Client: A lone aspartate stands out among the hydrophobic residues around it on my target, a bacterial Rrf2 family transcriptional regulator.

The target sequence is: MIQLRKDTDQALLILTSLLKQKEGVLVSASAVAENLALPYPTVSKILKALHKYGLLNSVQGPKGGYTVTKACLQMSVGSVIEKIEGPIALTLCTSPHKQTCVSKDSCGIHPHMSVINRMVRGVLMQLPLQALIVPLKKAPKNEDIQAFWQQYFSMESNNFNEAIPR

My starting minibinder, of 68 residues, is: KKKKSRANLITRYIFMLVIAEFLRQAGASEEEIEEVLEELEEEFDGSEGDDTGEIIYYFFIRIAEMMR

A model of the two together, with the target as the first chain:
């Protein structure tokens, strides 16, 4: 199965909710939890982790909260995922949480898995983080991804050296 | 019957974007991409969320075979 880790999925959900705010707007952990209908302890833990990773700023006090860092605003979806969970590996057979892999037949069941992983990583590394907050019909296309990236970050995307798989 | 888990929404959206780009690389038209994305969304809606990774894997396998 192809899947993000649960922590990564929840972290991206929280991060996108903060991205929807205007720049400089602080959002409390309780407001995030309420808006997303997630348990406060879960949200609080993830916000602290995102702050530790440098993806969020934190401001203390009664009017405090979290906002997205400038560095995070210039990142791709793939770069954010790798900051949270490490290198993107989408094969279910590589999960260390699988008990003894007695299902060898299901673990490497498709010979294309390395190709699929490279292609998925390539798209995610080109996809600006802001693409997660636009409606699907308005999501950038291949040509638009590169133009959207250049327009939005102008030369900042040079570290994502692989185009979508060849 | 059951509403989809909110925990799956961002994952589903991300992989819909990835699948669309994958189809473009395979030479699919925007109309063909819309048809596949509608099918993918129907599969997600009929699932309780625990099938999300299997549904995504199935669509990638179909597309990978098209690219051969």
């Amino acid at each position: 199965m192809i899947q993000l880790r649960k922590d990564t999925d929840q972290a991206l959900l929280i991060l996108t909710s903060l991205l929807k705010q205007k720049e400089g707007v602080l959002v409390s952990a309780s407001a995030v939890a309420e808006n997303l209908a997630l348990p406060y302890p879960t949200v609080s833990k993830i916000l602290k982790a995102l702050h530790k990773y440098g993806l969020l700023n934190s401001v203390q006090g009664p009017k405090g909260g979290y906002t997205v860092t400038k560095a995070c605003l210039q990142m791709s979806v793939g770069s954010v995922i790798e900051k949270i969970e490490g290198p993107i590996a989408l094969t279910l057979c590589t999960s260390p949480h699988k008990q003894t892999c007695v299902s060898k037949d299901s673990c490497g069941i498709h010979p294309h898995m390395s190709v699929i992983n490279r292609m998925v990583r390539g798209v995610l590394m080109q996809l600006p983080l802001q693409a997660l907050i636009v409606p699907l019909k308005k999501a950038p296309k291949n040509e638009d991804i590169q133009a959207f990236w250049q327009q939005y970050f102008s030369m900042e995307s040079n570290n994502f050296n692989e185009a979508i798989p060849r | 019957k059951k509403k989809k888990s909110r925990a799956n929404l961002i994952t589903r959206y991300i992989f819909m974007l990835v699948i669309a780009e994958f189809l473009r690389q395979a030479g699919a038209s925007e109309e063909e991409i819309e048809e596949v994305l509608e099918e993918l969304e129907e599969e997600f809606d009929g699932s309780e969320g625990d099938d999300t990774g299997e549904i995504i894997y199935y669509f990638f396998i179909r597309i990978a075979e098209m690219m051969r």

Consultant: That is the target's Asp9, which hydrogen-bonds with the binder's Thr11. All structures and binding outcomes here are computed, not measured. Mutations are always in the binder, and the partners they touch belong to the target. Each mutant is compared with the baseline, the best design so far.

Client: Phe22 rests on Met119, and Gly53 grazes Met1, Ile2 and Gln3. How would affinity compare with Phe22→Asp and Gly53→Pro?

Consultant: Predicted affinity is lower, so the baseline stays. No reliable pose emerges. A charge beside methionine or a proline within helix 4 could each be responsible.

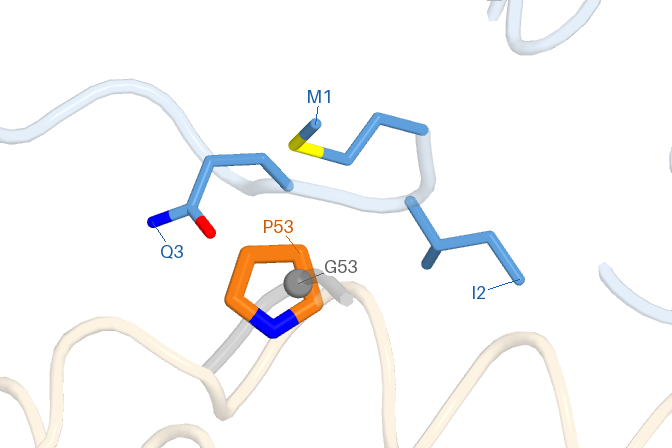
Gly53→Pro near the target's Met1, Ile2 and Gln3, with the old side chain gray, the new one orange and target residues blue. Throughout, dashed lines are the polar contacts of just the one model drawn; some don't hold up in repeat predictions, and the text doesn't count them.

Client: Arg6 hydrogen-bonds to Leu36's backbone. Tyr13 lies against Leu132 and Leu136 and bonds to the Val134 and Leu136 backbones. Does binding rise with Arg6→Gly and Tyr13→Arg?

Consultant: No, it stays flat in the model, and neither is kept. Gly6 loses the bond, but Arg13 retains both leucine contacts and bonds to the backbone of Ala131, Leu132 and Val134. Its long stem and hydrogen-bonding tip may substitute for tyrosine.

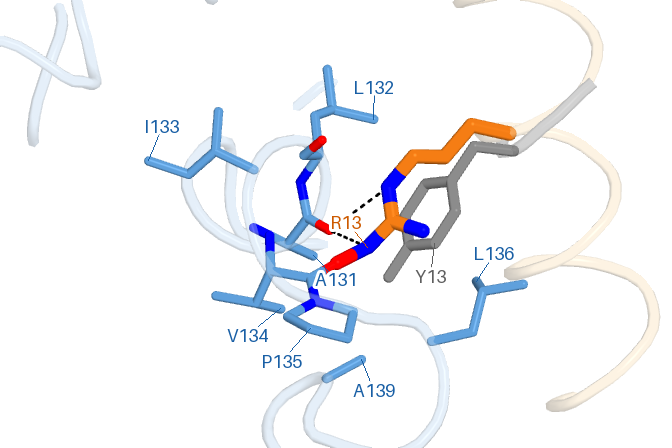
Tyr13→Arg beside the target's Ala131, Leu132, Val134 and Leu136.

Client: Phe22 meets Met119, Glu54 brushes Met1, and Ile61 touches His110. Do Phe22→Met, Glu54→Leu and Ile61→Val hold the target more firmly?

Consultant: No, about as firmly, by prediction, so the baseline stands. The pose shifts, with Met22 on Met119, Leu54 on Met1 and Val61 on Ile109, apparently an even trade of nonpolar contacts.

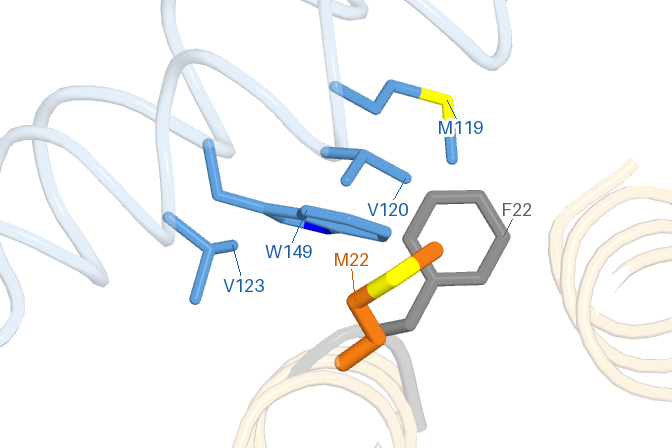
Phe22→Met near the target's Met119, Val120 and Val123.

Client: Thr11 bonds to Asp9, Tyr13 grips the Val134–Leu136 loop, and Val18 nestles against Val120, Val123 and Leu124. Good or bad for binding: Thr11→Trp, Tyr13→Glu and Val18→Gly?

Consultant: Very bad, the model says, with no trustworthy pose, so all are discarded. Losing a hydroxyl, putting an acid among leucines and stripping a hydrophobic side chain are all plausible causes.

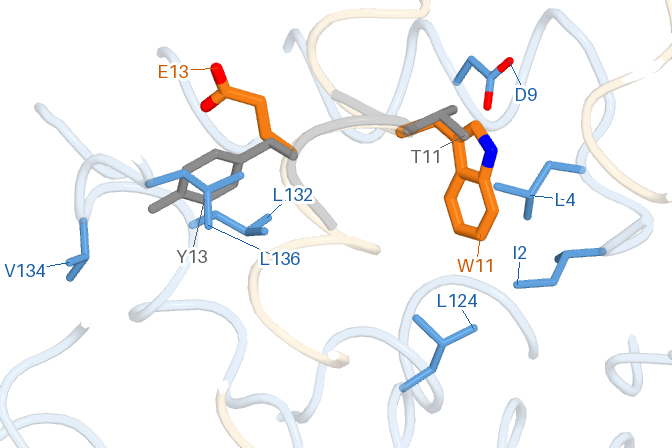
Thr11→Trp and Tyr13→Glu near the target's Asp9, Leu132, Val134 and Leu136.

Client: What verdict would you give Phe22→Leu alone, where the ring contacts Met119?

Consultant: Favorable: predicted binding goes up, and this becomes the baseline. Leu22 still meets Met119, but the pose moves. The smaller hydrophobe may let the helix settle better, though the contacts don't establish why.

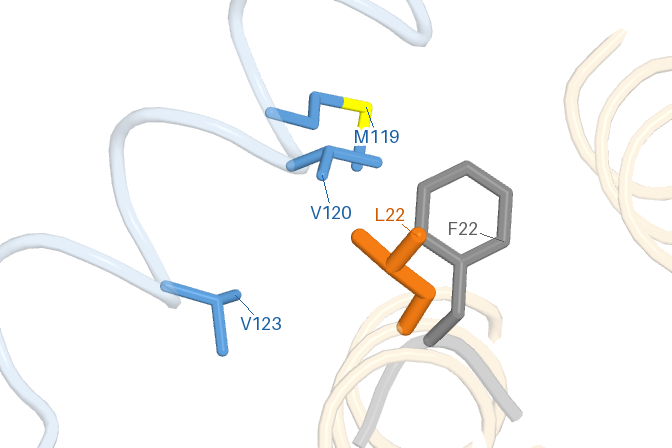
Phe22→Leu beside the target's Met119, Val120 and Val123.

Client: Ala7 skims Asp9, Leu9 has no stable partner, Glu30 leans on Lys141, and Ala64 grazes His112 and Ile116. How would affinity compare with Ala7→Leu, Leu9→Arg, Glu30→Gln and Ala64→Ser?

Consultant: Computed affinity is comparable, and none is retained. In a shifted pose, Leu7 only brushes Lys6 and Asp9, Gln30 Asn142, and Ser64 Met119, while Arg9 finds no partner. Such light contacts probably count for little.

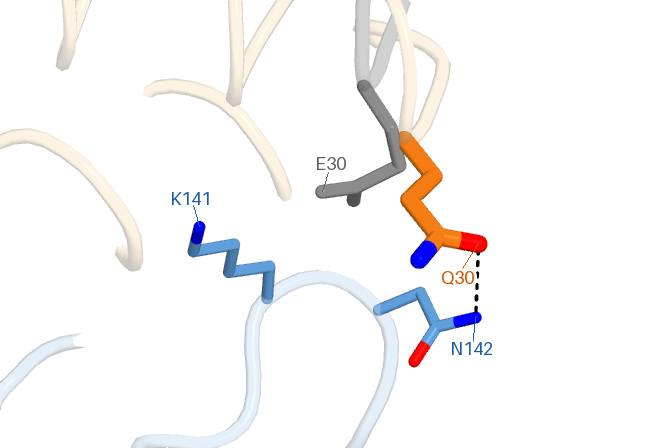
Glu30→Gln near the target's Lys141 and Asn142.

Client: Lys2 makes no lasting contact, Ile56 sits on Ile2, and Arg68 just reaches His112. Does binding rise with Lys2→Glu, Ile56→Val and Arg68→Ile?

Consultant: Yes, predicted binding rises, and all three carry forward. Glu2 remains free, Val56 keeps Ile2, and Ile68 settles against His112. The binder's Leu17 also gains Ala131. Added nonpolar contact may help, but no single mutation can be credited.

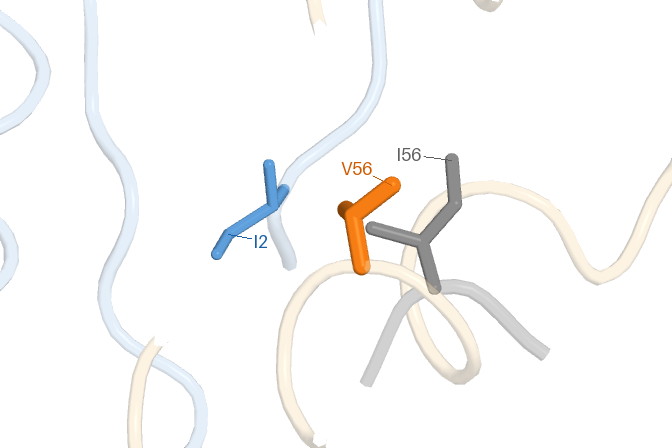
Ile56→Val beside the target's Ile2.

Client: Ile10 touches Leu12, Leu13 and Trp149, Val56 touches Ile2, and Ser5 and Ala20 lack steady partners. Do Ser5→Asp, Ile10→Met, Ala20→Gln and Val56→Leu bind more firmly?

Consultant: Yes, more firmly in the prediction, giving a new baseline. Met10 spans Leu12, Leu13, Thr16 and Leu132, so a flexible chain may fill this hollow better. Leu56 keeps Ile2, Gln20 grazes Leu136 and Ala139, and Asp5 stays free. The gain belongs to the set.

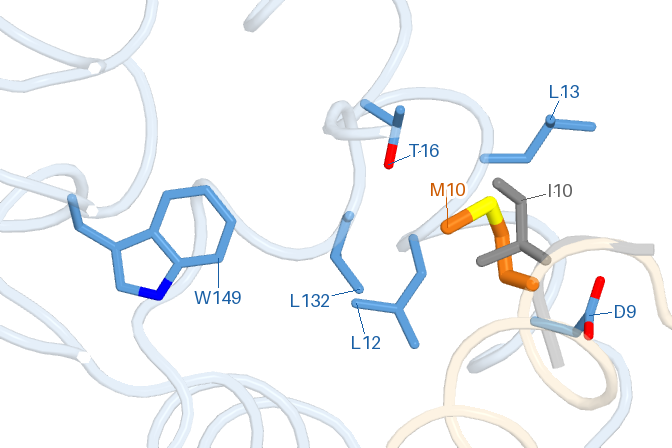
Ile10→Met among the target's Leu12, Leu13, Thr16, Leu132 and Trp149.

Client: Glu54 now lies against Met1. Good or bad: Glu54→Asp?

Consultant: Neither, by prediction, so glutamate stays. The shorter acid hardly reaches Met1, suggesting that this contact matters little.

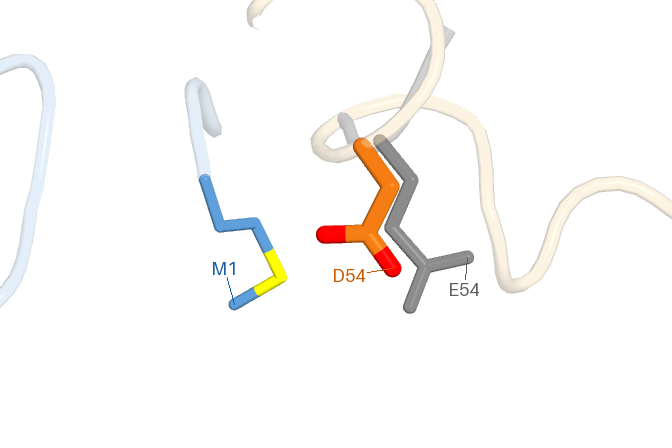
Glu54→Asp beside the target's Met1.

Client: Ala7 has no steady partner, Thr52 brushes Ile2, Tyr57 meets Met113, and Phe60 covers Ile2, Ile116 and Val120. Your verdict on Ala7→Tyr, Thr52→Tyr, Tyr57→Phe and Phe60→Ala?

Consultant: Favorable: modelled binding goes up, and all four join the baseline. Tyr7 meets Lys6, Tyr52 grazes Gln3, and Phe57 reaches Met1, Met113, Ile116 and Asn117. Ala60 only skims Ile116 and Val120. The pose shifts, and the binder's Glu30 and Glu38 form salt bridges with Lys137 and Lys138. Less bulk at 60 might permit this reseating, though that change isn't isolated.

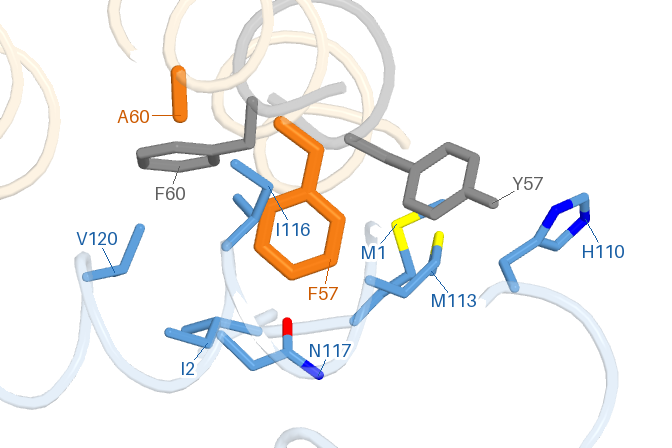
Tyr57→Phe and Phe60→Ala near the target's Met1, Met113, Ile116 and Val120.

Client: Glu21 rests on Val123. How would affinity compare with Glu21→Thr?

Consultant: It is predicted to be roughly unchanged, so Glu21 remains. Threonine touches Val123 too, so the charge seems dispensable.

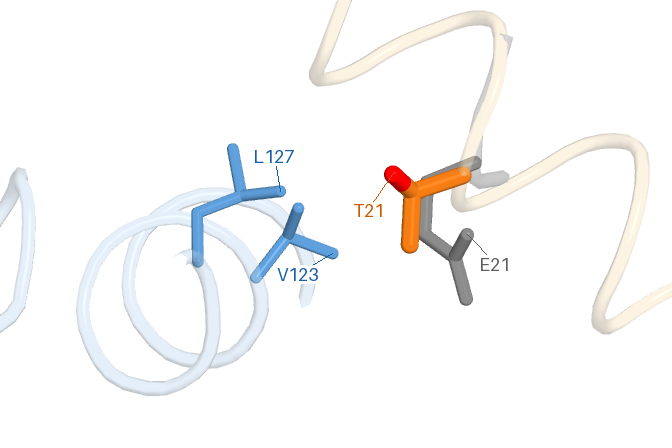
Glu21→Thr near the target's Val123 and Leu127.

Client: Arg12 lies on Ile145, Asp51 brushes Gln3, and Ala60 skims Ile116 and Val120. Does binding rise with Arg12→Lys, Asp51→Asn and Ala60→Leu?

Consultant: No, predicted binding falls sharply, and the baseline holds. Lys12 and Asn51 have no steady partners. Leu60 presses on Ile116 and Val120, while the binder's helix 2 loses contacts with Asp9, Trp149 and Val77. Leucine may wedge the binder away, but the other mutations could contribute.

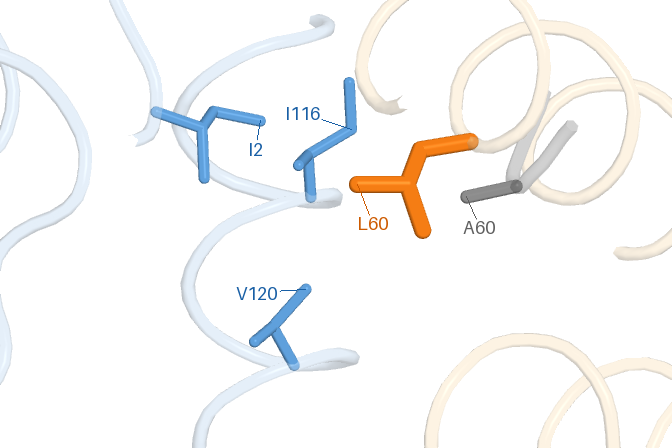
Ala60→Leu beside the target's Ile2, Ile116 and Val120.

Client: Glu38 forms salt bridges with Lys138 and Lys141, and Gly49's backbone bonds to Gln3. Do Glu38→Asp and Gly49→Pro give a firmer hold?

Consultant: Yes, a firmer one is predicted, and both are adopted. Asp38 keeps both bridges and Pro49 keeps the bond. Elsewhere, the binder's Tyr7 gains a hydrogen bond to Asp144, and its Asn8 meets Asp9. Proline might stiffen the start of helix 4, or the shorter acid might draw the lysines closer.

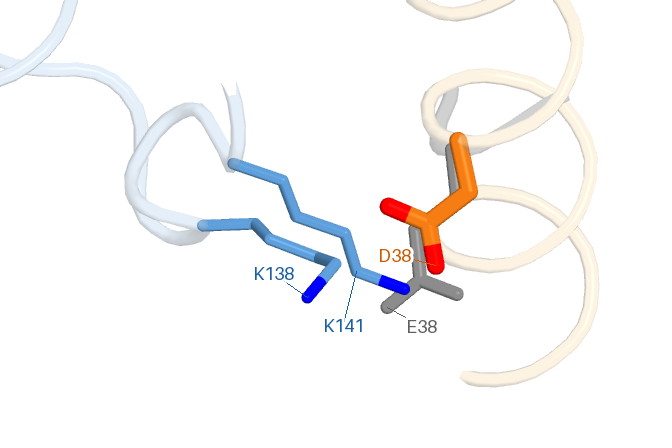
Glu38→Asp with the target's Lys138 and Lys141.

Client: Ala60 still makes only light contact with Ile116 and Val120. Good or bad: Ala60→Ile alone?

Consultant: Bad for predicted binding, so alanine stays. Ile60 contacts Ile116 and Met119, but the binder's Tyr7 and Asn8 lose Asp144 and Asp9. As with leucine, local packing comes with distant losses, suggesting that this pose has little room at 60.

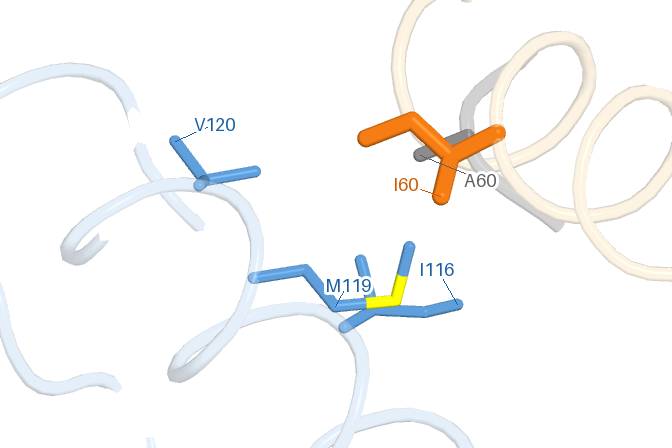
Ala60→Ile near the target's Ile116, Met119 and Val120.

Client: Lys1 grazes Ala37, Asp5 touches Lys6, Ile14 sits against Val77 and Leu132, and Phe57 covers Met1, Met113 and Ile116. Your verdict on Lys1→Pro, Asp5→Trp, Ile14→Met and Phe57→Ala?

Consultant: Unfavorable: computed binding goes down, and none is kept. Pro1 is free, Trp5 finds Asp144 and Ile145, and Met14 adds Leu4, Ile81 and Leu124. However, Ala57 scarcely reaches Ile116, and the binder's Tyr7 loses Asp144. Those losses may outweigh the new contacts.

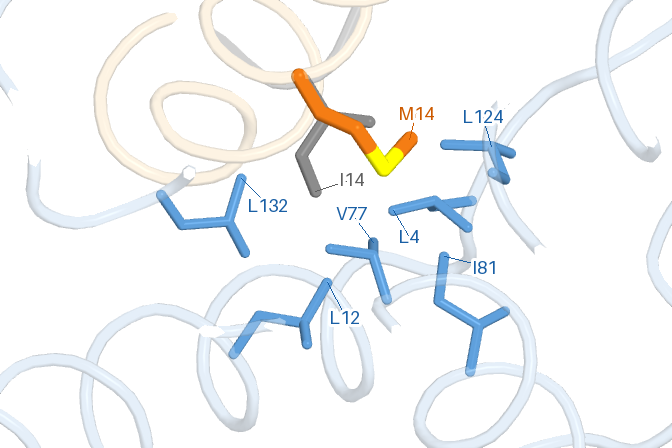
Ile14→Met among the target's Leu4, Val77, Ile81, Leu124 and Leu132.

Client: Ile61 now rests on Ile116. How would affinity compare with Ile61→Val?

Consultant: Expected affinity is comparable, so Ile61 stays. Valine keeps that contact, although the binder's Leu56 loses Val120. Either branched side chain seems adequate.

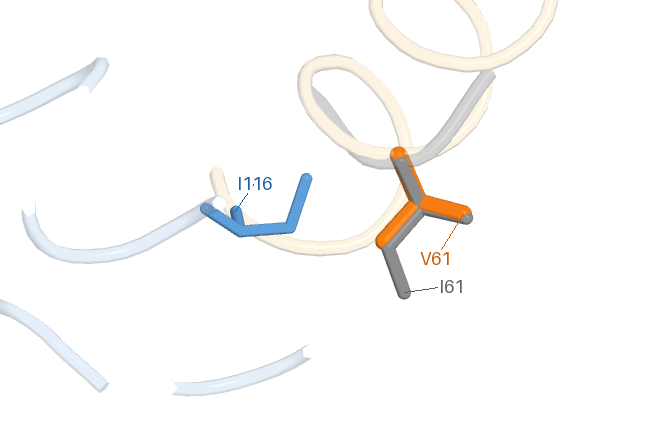
Ile61→Val beside the target's Ile116.

Client: Which design comes out best?

Consultant: The baseline reached with Glu38→Asp and Gly49→Pro, which is predicted to bind far better than the start and has a confidently modelled interface.

Its sequence is: KEKKDRYNLMTRYIFMLVIQELLRQAGASEEEIEEVLDELEEEFDGSEPDDYGEILFYFAIRIAEMMI

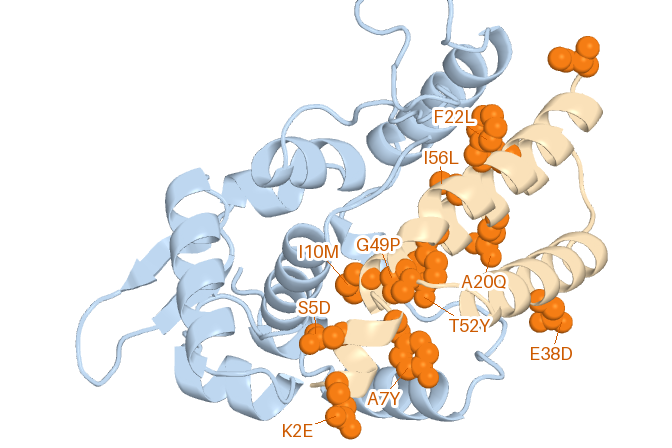
The whole final complex, with the target pale blue, the binder pale orange and side chains that differ from the start as orange spheres.

Client: So what does this target want from a binder?

Consultant: The predictions favor a largely hydrophobic helix 2, with Met10, Ile14, Val18 and Leu22 against the target's nonpolar face. Thr11 supplies hydrogen bonds to the target's Asp9. Position 13 suits a long side chain that both covers the target's leucines and bonds to its loop backbone, as tyrosine and arginine do.

At the edges, the favored design pairs its Tyr7 with the target's Asp144, and an acid at 38 with Lys138 and Lys141. In helix 4, it has proline at 49, an aromatic ring at 57 and a small residue at 60. Positions 21, 54 and 61 tolerate the substitutions tried.

The clearest thing to avoid in this pose is bulk at 60. Acids at 13 or 22, tryptophan at 11, glycine at 18, proline at 53 and alanine at 57 are also suspect, though each appears only alongside other mutations.